The target is the extracellular membrane protein CFEM domain-containing protein of Coniochaeta sp. 2T2.1.

Target sequence: MKLTLLFASLLPLLLPTAAAWRMTFCTAADTCEGETCQTINGTATTEDCFQTPVKDAKSFFSELEGCTELATFSDTVCDHNSLNIAYDAITVDKFCMAGTEYVTNSFGFVC

Starting nanobody binder, numbered sequentially: DVQLQASGGGSVQAGGSLRLSCVASQNIFSTYDLGWYRQVPGSQRERVALIIEGQTGYAGSVEGRFTISRDNAKNSIYLQMNNLKPEDSAVYYCRALGYDDYWGQGTQVTVSS

The two are predicted to dock like this:
Amino acid sequence: MKLTLLFASLLPLLLPTAAAWRMTFCTAADTCEGETCQTINGTATTEDCFQTPVKDAKSFFSELEGCTELATFSDTVCDHNSLNIAYDAITVDKFCMAGTEYVTNSFGFVC
Amino acid sequence: DVQLQASGGGSVQAGGSLRLSCVASQNIFSTYDLGWYRQVPGSQRERVALIIEGQTGYAGSVEGRFTISRDNAKNSIYLQMNNLKPEDSAVYYCRALGYDDYWGQGTQVTVSS
């Protein structure tokens, strides 16, 4: 009976608590995989600013859960004057965005 | 009203190439997000290649083999498909998304072993 109660209590706690994200940034412009790439992940926090794990990233691959927008910036502080593009998260999720003229040094989400 | 016409599909052997074209009836390609999508019967349409504000993107399954391009003077986008595989067989659709959402009628691509 006590084991059953513990198991039942754990099952309701499987509800999602926050949106999650994983971003891969690469300095190569034509691919989102290989030695020029680094990956970071976290939980969604609207209006937070994150720095890319590589300088002047030219491609990225996003894996998003629960966010509606991804924005990339050419500076390291997400200054709106340095905005590259604000992407619809559904459009770019699990998709290699490469072949860009932009460089990226920071990014943020709307969740 | 804007019309998108996709063309250039056909049958080809594995390892071959095709070039798809999509022409718009009005000049909207300079301001809209553009793309090629494909659909196999029984599945949802999947993104193949996109142009978003001058940035291009590709599905991992086609990266390095397919190239999307735009010619604003001809109101056209293209998909150059190289090293085709049987799993690339699908109906290919062009899309322009902006204030409105426009789709072409589709063009069949069939890749045989």

All structures and binding outcomes here are computed rather than measured.

Step 1. Is the binder mutation Leu50Tyr likely to gain or lose affinity against the parent, meaning the best design so far?

Prediction: Likely to lose a great deal. Leu50, in CDR2, rests against target Phe95, and with tyrosine there the binder cannot be placed reliably. The larger, polar-tipped ring may not fit. The starting design remains the parent.

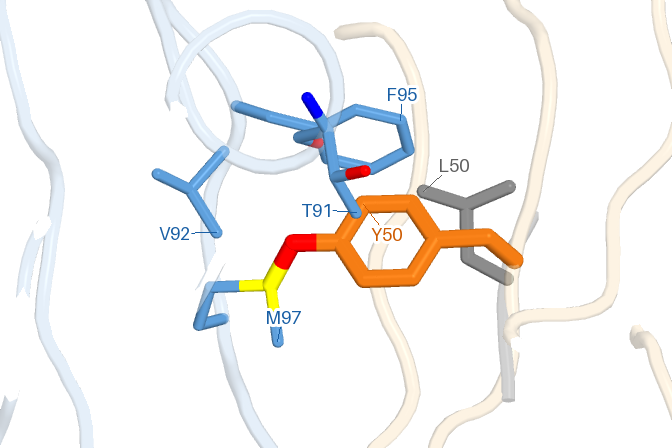
Leu50Tyr, old side chain gray and new orange, with target Thr91, Val92, Phe95 and Met97 in blue. Dashes in these pictures mark polar contacts in a single prediction; only those that persist from model to model count as bonds in the text.

Step 2. Is Glu53Lys/Thr56Asn expected to keep, gain or lose binding?

Prediction: Likely to gain substantially. In CDR2, Lys53 keeps glutamate's contact with target Ile85 and adds a hydrogen bond to the backbone of target Ala86. Asn56 keeps only the backbone-to-backbone bond of threonine's two to target Ala98, while binder Gln55 leaves target Tyr87 and Met97 for Tyr102. Lysine may suit this acidic target, though neither mutation is tested alone. Both carry forward.

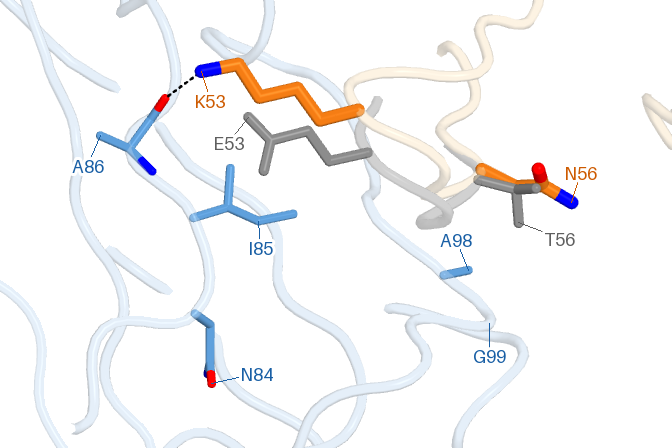
Glu53Lys/Thr56Asn with target Ile85, Ala86 and Ala98.

Step 3. Is Asn56Phe/Tyr58Met a stronger binder than the parent?

Prediction: No, weaker. These CDR2 positions keep their backbone hydrogen bonds to target Ala98 and Cys96, but binder Lys53 loses its bond to target Ala86. The contacts do not clearly explain the decline. The parent stays.

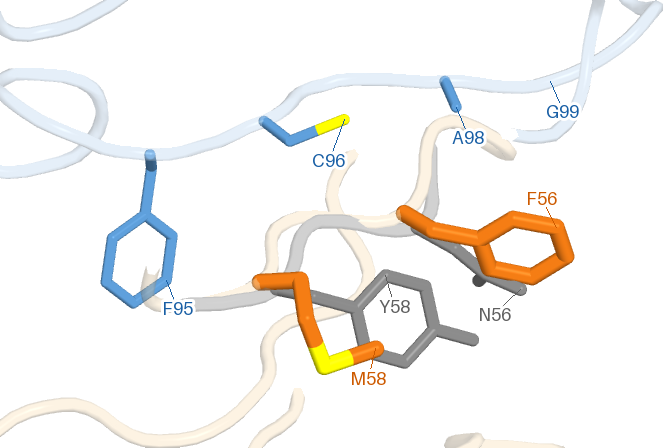
Asn56Phe/Tyr58Met with target Cys96 and Ala98.

Step 4. Does Leu50Trp/Ile52Gly bind more poorly than the parent, as a colleague thinks?

Prediction: Yes, far more poorly. In the parent's CDR2, Leu50 touches target Phe95, and Ile52 touches target Tyr87, Thr91, Phe95 and Met97. The variant yields no dependable complex and is dropped. Tryptophan may crowd this largely hydrophobic patch while glycine leaves it uncovered.

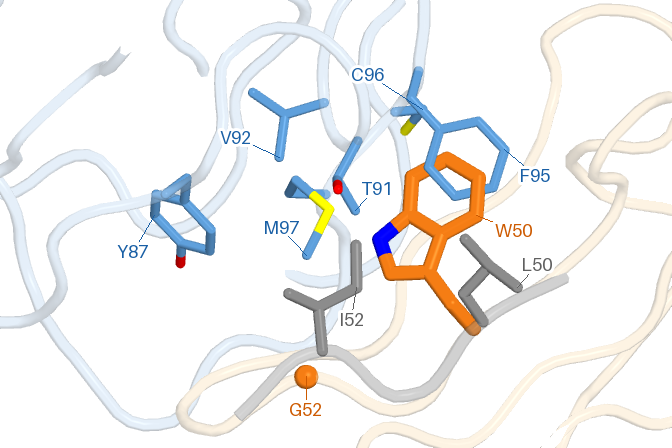
Leu50Trp/Ile52Gly laid onto the parent's pose, with target Tyr87, Phe95 and Met97.

Step 5. Is Asn56Ile/Tyr58Trp likely to gain or lose affinity?

Prediction: Likely to gain affinity. Both backbone bonds persist, and Trp58 adds packing against target Asp30, Thr31, Cys96 and Ala98. Its broad ring plausibly outweighs two lost contacts, binder Lys53 with target Ala86 and binder Glu63 with target Cys96, although Ile56 may also contribute. This becomes the parent.

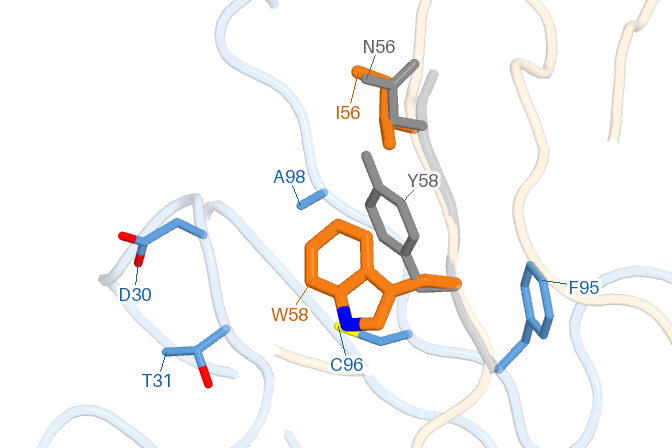
Asn56Ile/Tyr58Trp with target Asp30, Thr31, Cys96 and Ala98.

Step 6. Should we expect Ile56Val/Gly57Ile to keep, gain or lose binding?

Prediction: Likely to lose it heavily. Gly57, in CDR2, grazes target Phe95, Cys96 and Met97 between two backbone-bonded neighbours. The variant has no convincing placement, perhaps because a side chain at 57 forces the paired backbones apart. The parent stays.

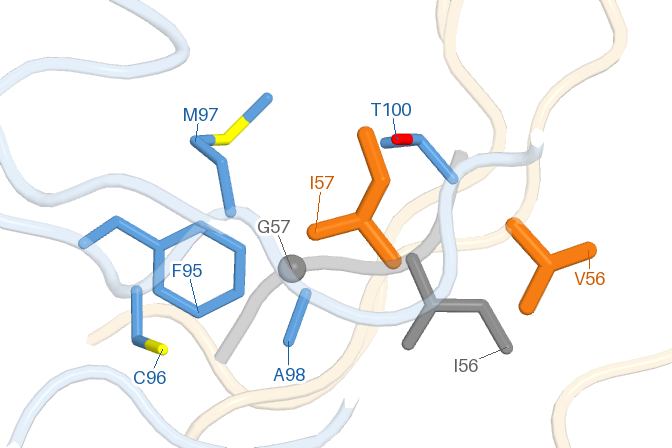
Ile56Val/Gly57Ile with target Phe95, Cys96, Met97 and Ala98.

Step 7. Does Ile56Val/Trp58Leu bind more strongly than the parent?

Prediction: No, much more weakly. The backbone bonds survive, but leucine loses tryptophan's packing on target Asp30, Thr31, Cys96 and Ala98, probably for lack of reach. The variant is dropped, yet it does dock with Val56, which points to Ile57 as the obstacle in step 6.

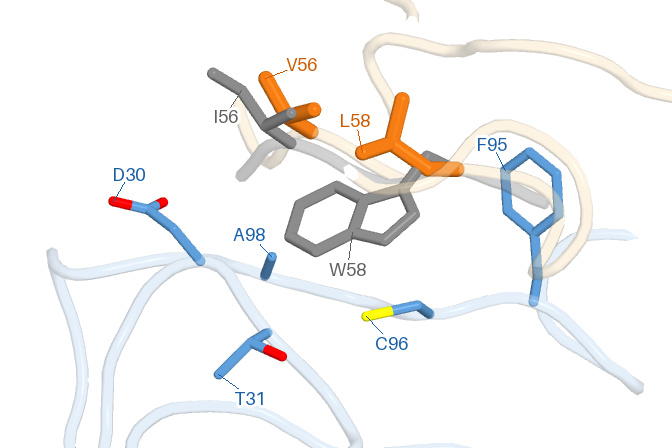
Ile56Val/Trp58Leu with target Asp30, Thr31, Cys96 and Ala98.

Step 8. Is it true, as a colleague thinks, that Gln55Met weakens binding?

Prediction: No, it binds more strongly. In CDR2, Gln55 touches target Ile85 and Tyr102, whereas Met55 lies against target Met97, Ala98 and Tyr102. A flexible, nonpolar chain seems to suit this patch. Elsewhere, binder Arg47 takes over from Ile52 in packing against target Thr91, and binder Glu63 stops packing against target Thr31. Met55 carries forward.

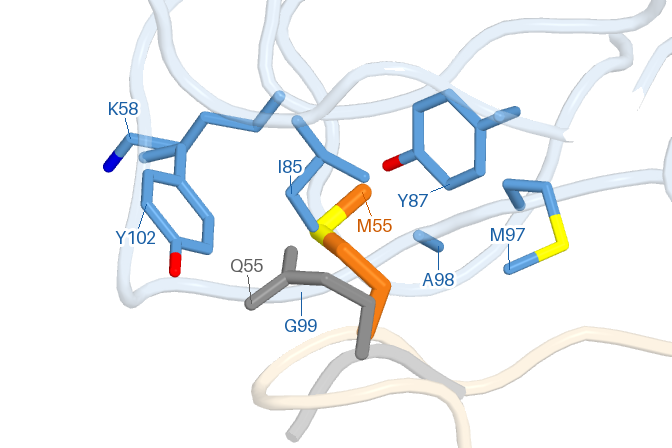
Gln55Met with target Ile85, Met97, Ala98 and Tyr102.

Step 9. Is Gly54Asp/Ala59Val likely to gain or lose affinity?

Prediction: Likely neither; affinity probably holds. In CDR2, Gly54 only skims target Gly99 and Glu101. Aspartate packs against that glutamate, but their like charges may cancel the benefit. Val59 meets target Phe95 just as alanine does. The parent stays.

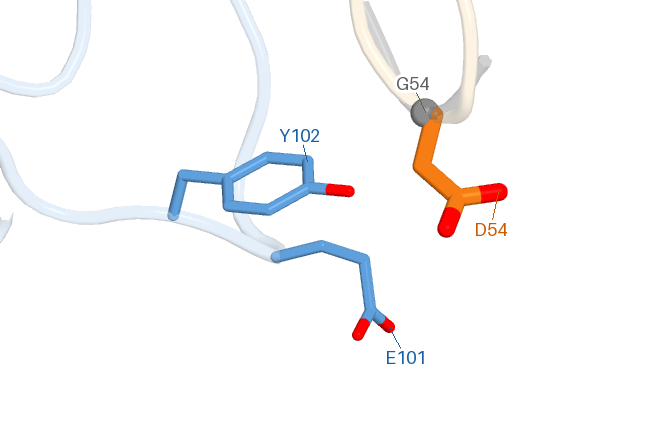
Gly54Asp with target Glu101 and Tyr102.

Step 10. Is Ile56Phe/Gly57Trp expected to keep, gain or lose binding?

Prediction: Likely to lose much of it. The parent's Ile56 bonds to the backbone of target Ala98, but no trustworthy arrangement emerges for the variant, which is dropped. Phe56 preserves that bond in step 3, so bulk at 57 is the likelier cause.

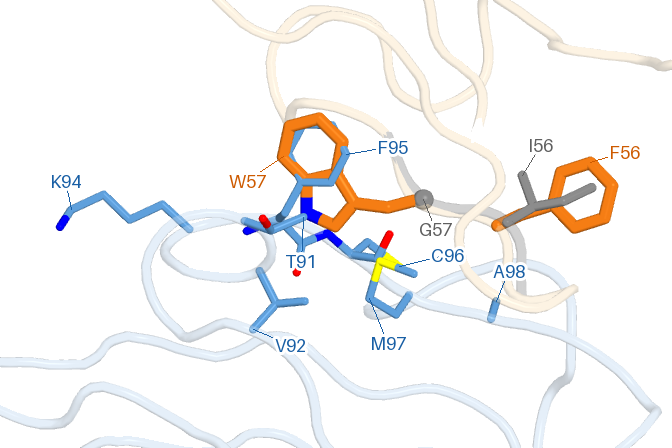
Ile56Phe/Gly57Trp laid onto the parent's pose, with target Phe95, Cys96, Met97 and Ala98.

Step 11. Is Leu50Glu/Gly57Leu a stronger binder than the parent?

Prediction: No, far weaker. Both original residues lie by target Phe95, and the variant finds no settled position. Glutamate would put a charge against a hydrophobic ring, and leucine would fill glycine's narrow space; either could be responsible. Neither is kept.

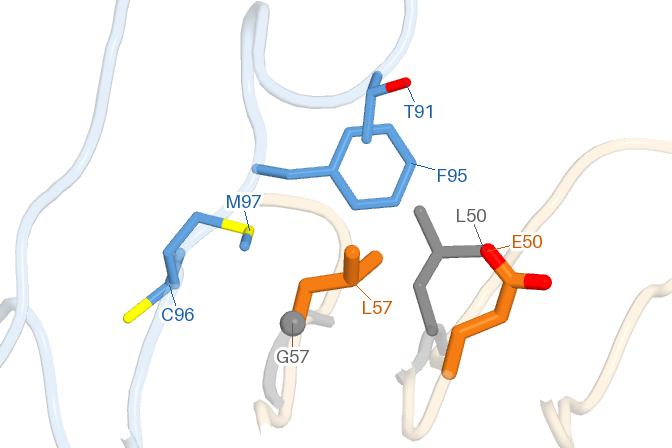
Leu50Glu/Gly57Leu with target Phe95, Cys96 and Met97.

Step 12. A colleague thinks Ile52Met/Gly57Arg binds more poorly than the parent. Is that so?

Prediction: Yes, by a wide margin. The parent's Ile52 sits against target Tyr87 and Met97, while the variant's placement is too uncertain to read. Arginine probably finds no room at 57, though Met52 may share the blame. The parent stays.

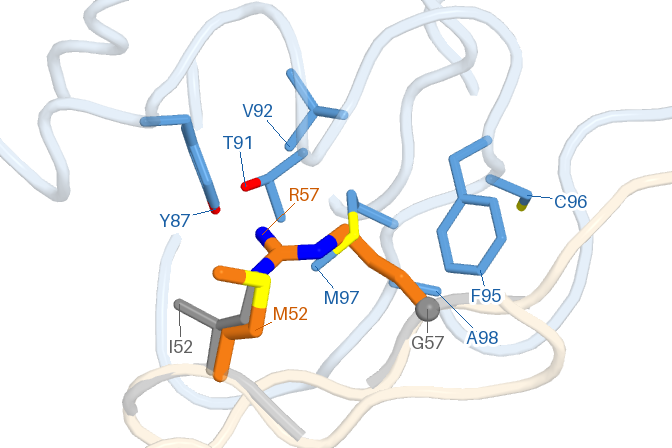
Ile52Met/Gly57Arg laid onto the parent's pose, with target Tyr87, Phe95 and Met97.

Step 13. Is Lys53Asn/Met55Ile likely to gain or lose affinity?

Prediction: Likely to lose a great deal. Position 53 hardly meets the target before or after. Ile55 keeps target Met97 and Tyr102 but trades Ala98 for Ile85. Among other shifts, binder Ile52 moves from target Tyr87 to Thr91, and binder Trp58 loses target Thr31. Branched isoleucine may fit less well than methionine, but these changes do not fully explain so large a loss. The parent stays.

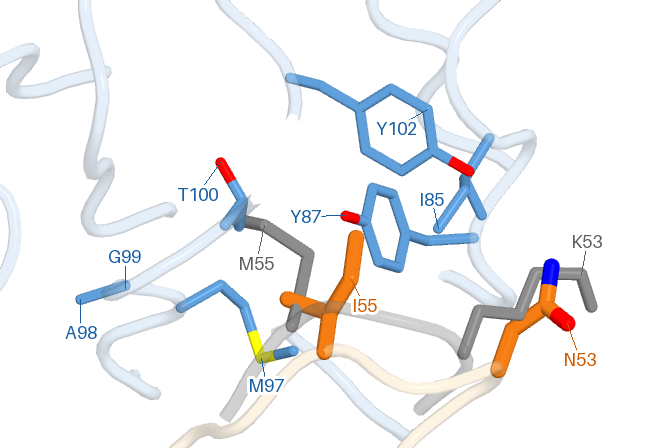
Lys53Asn/Met55Ile with target Ile85, Met97, Ala98 and Tyr102.

Step 14. Should Leu50Pro/Ile56Lys keep, gain or lose binding?

Prediction: Likely to lose it heavily. The parent's Leu50 covers target Phe95 and its Ile56 bonds to target Ala98, whereas the variant has no reliable docking. Proline may distort the strand entering CDR2, although lysine's effect cannot be separated. Neither is kept.

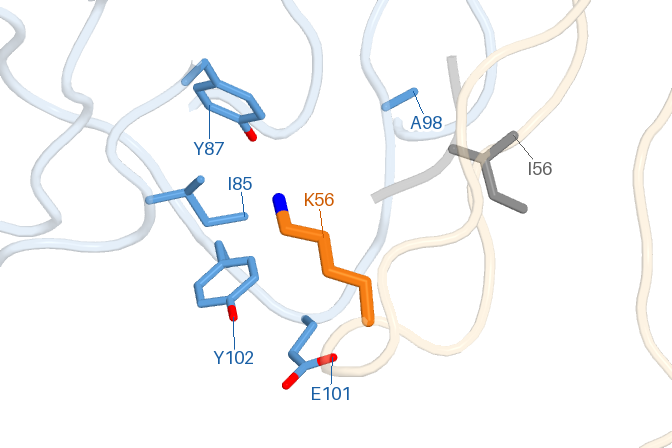
Ile56Lys laid onto the parent's pose, with target Ala98, Glu101 and Tyr102.

Step 15. Does Gly54Lys/Trp58Lys bind more strongly than the parent?

Prediction: No, more weakly. Lys54 gains packing against target Glu101 and Tyr102, but binder Lys58 retains only the backbone bond to target Cys96, and binder Glu63 loses its hydrogen bond to target Thr31. Losing the ring probably costs more than positive charge returns. The parent stays.

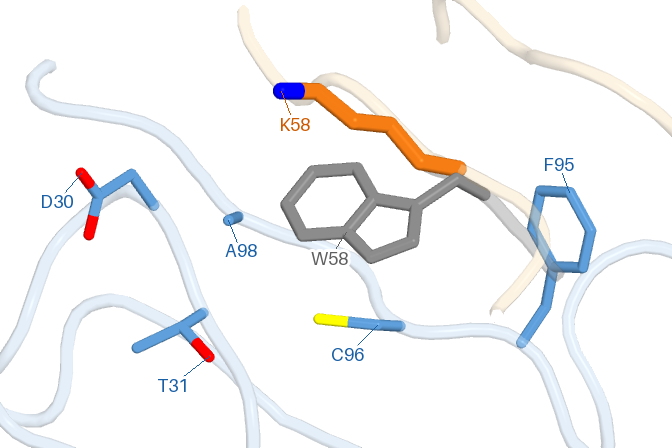
Trp58Lys with target Asp30, Thr31, Cys96 and Ala98.

Step 16. Does Leu97Gly bind more poorly than the parent, as a colleague suspects?

Prediction: No, binding is comparable. Neither residue at this CDR3 position makes lasting contact with the target, which probably explains the indifference. The mutation is not kept.

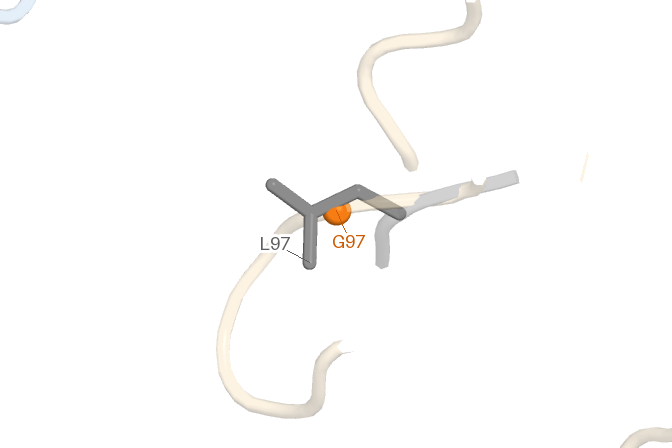
Binder Leu97Gly, with no target residue near enough to draw.

Step 17. Is Met55Phe/Gly57His a stronger binder than the parent?

Prediction: No, far weaker. The parent's Met55 lies against target Met97, Ala98 and Tyr102, but the variant cannot be positioned with confidence. Histidine may crowd position 57 as other side chains appear to, leaving the effect of Phe55 unknown. The parent stays.

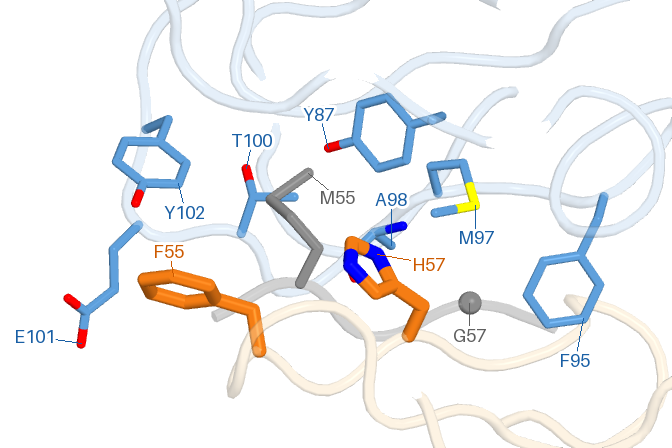
Met55Phe/Gly57His with target Phe95, Met97, Ala98 and Tyr102.

The best design overall is Glu53Lys/Gln55Met/Thr56Ile/Tyr58Trp, predicted to bind far better than the start through a confidently modelled interface.

Final sequence: DVQLQASGGGSVQAGGSLRLSCVASQNIFSTYDLGWYRQVPGSQRERVALIIKGMIGWAGSVEGRFTISRDNAKNSIYLQMNNLKPEDSAVYYCRALGYDDYWGQGTQVTVSS

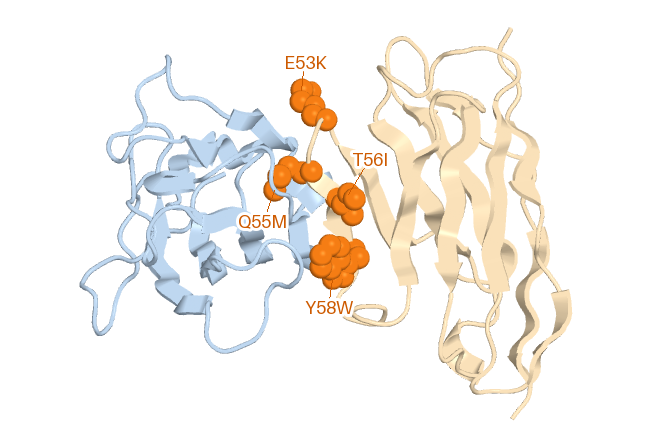
The final complex, target pale blue and binder pale orange, with side chains that differ from the start as orange spheres.

For this target, the predictions favor a CDR2 whose backbone at 56 and 58 pairs with target Ala98 and Cys96, with glycine between. Around it they favor hydrophobic side chains: Leu50 and a small residue at 59 against target Phe95, Ile52 against target Tyr87 and Met97, flexible Met55 against target Met97 and Tyr102, and broad Trp58 reaching target Asp30 and Thr31. Binder Lys53 and Ile56 belong to favored pairs, but their individual value is unknown. In the binder's framework, Arg47 hydrogen-bonds to the backbone of target Thr91 and Asp93, and Glu63 to target Thr31; neither is varied.

The predictions disfavor smaller, nonaromatic residues at binder position 58 and, above all, every tested replacement of Leu50 or Gly57, although only Leu50Tyr among these is tested alone.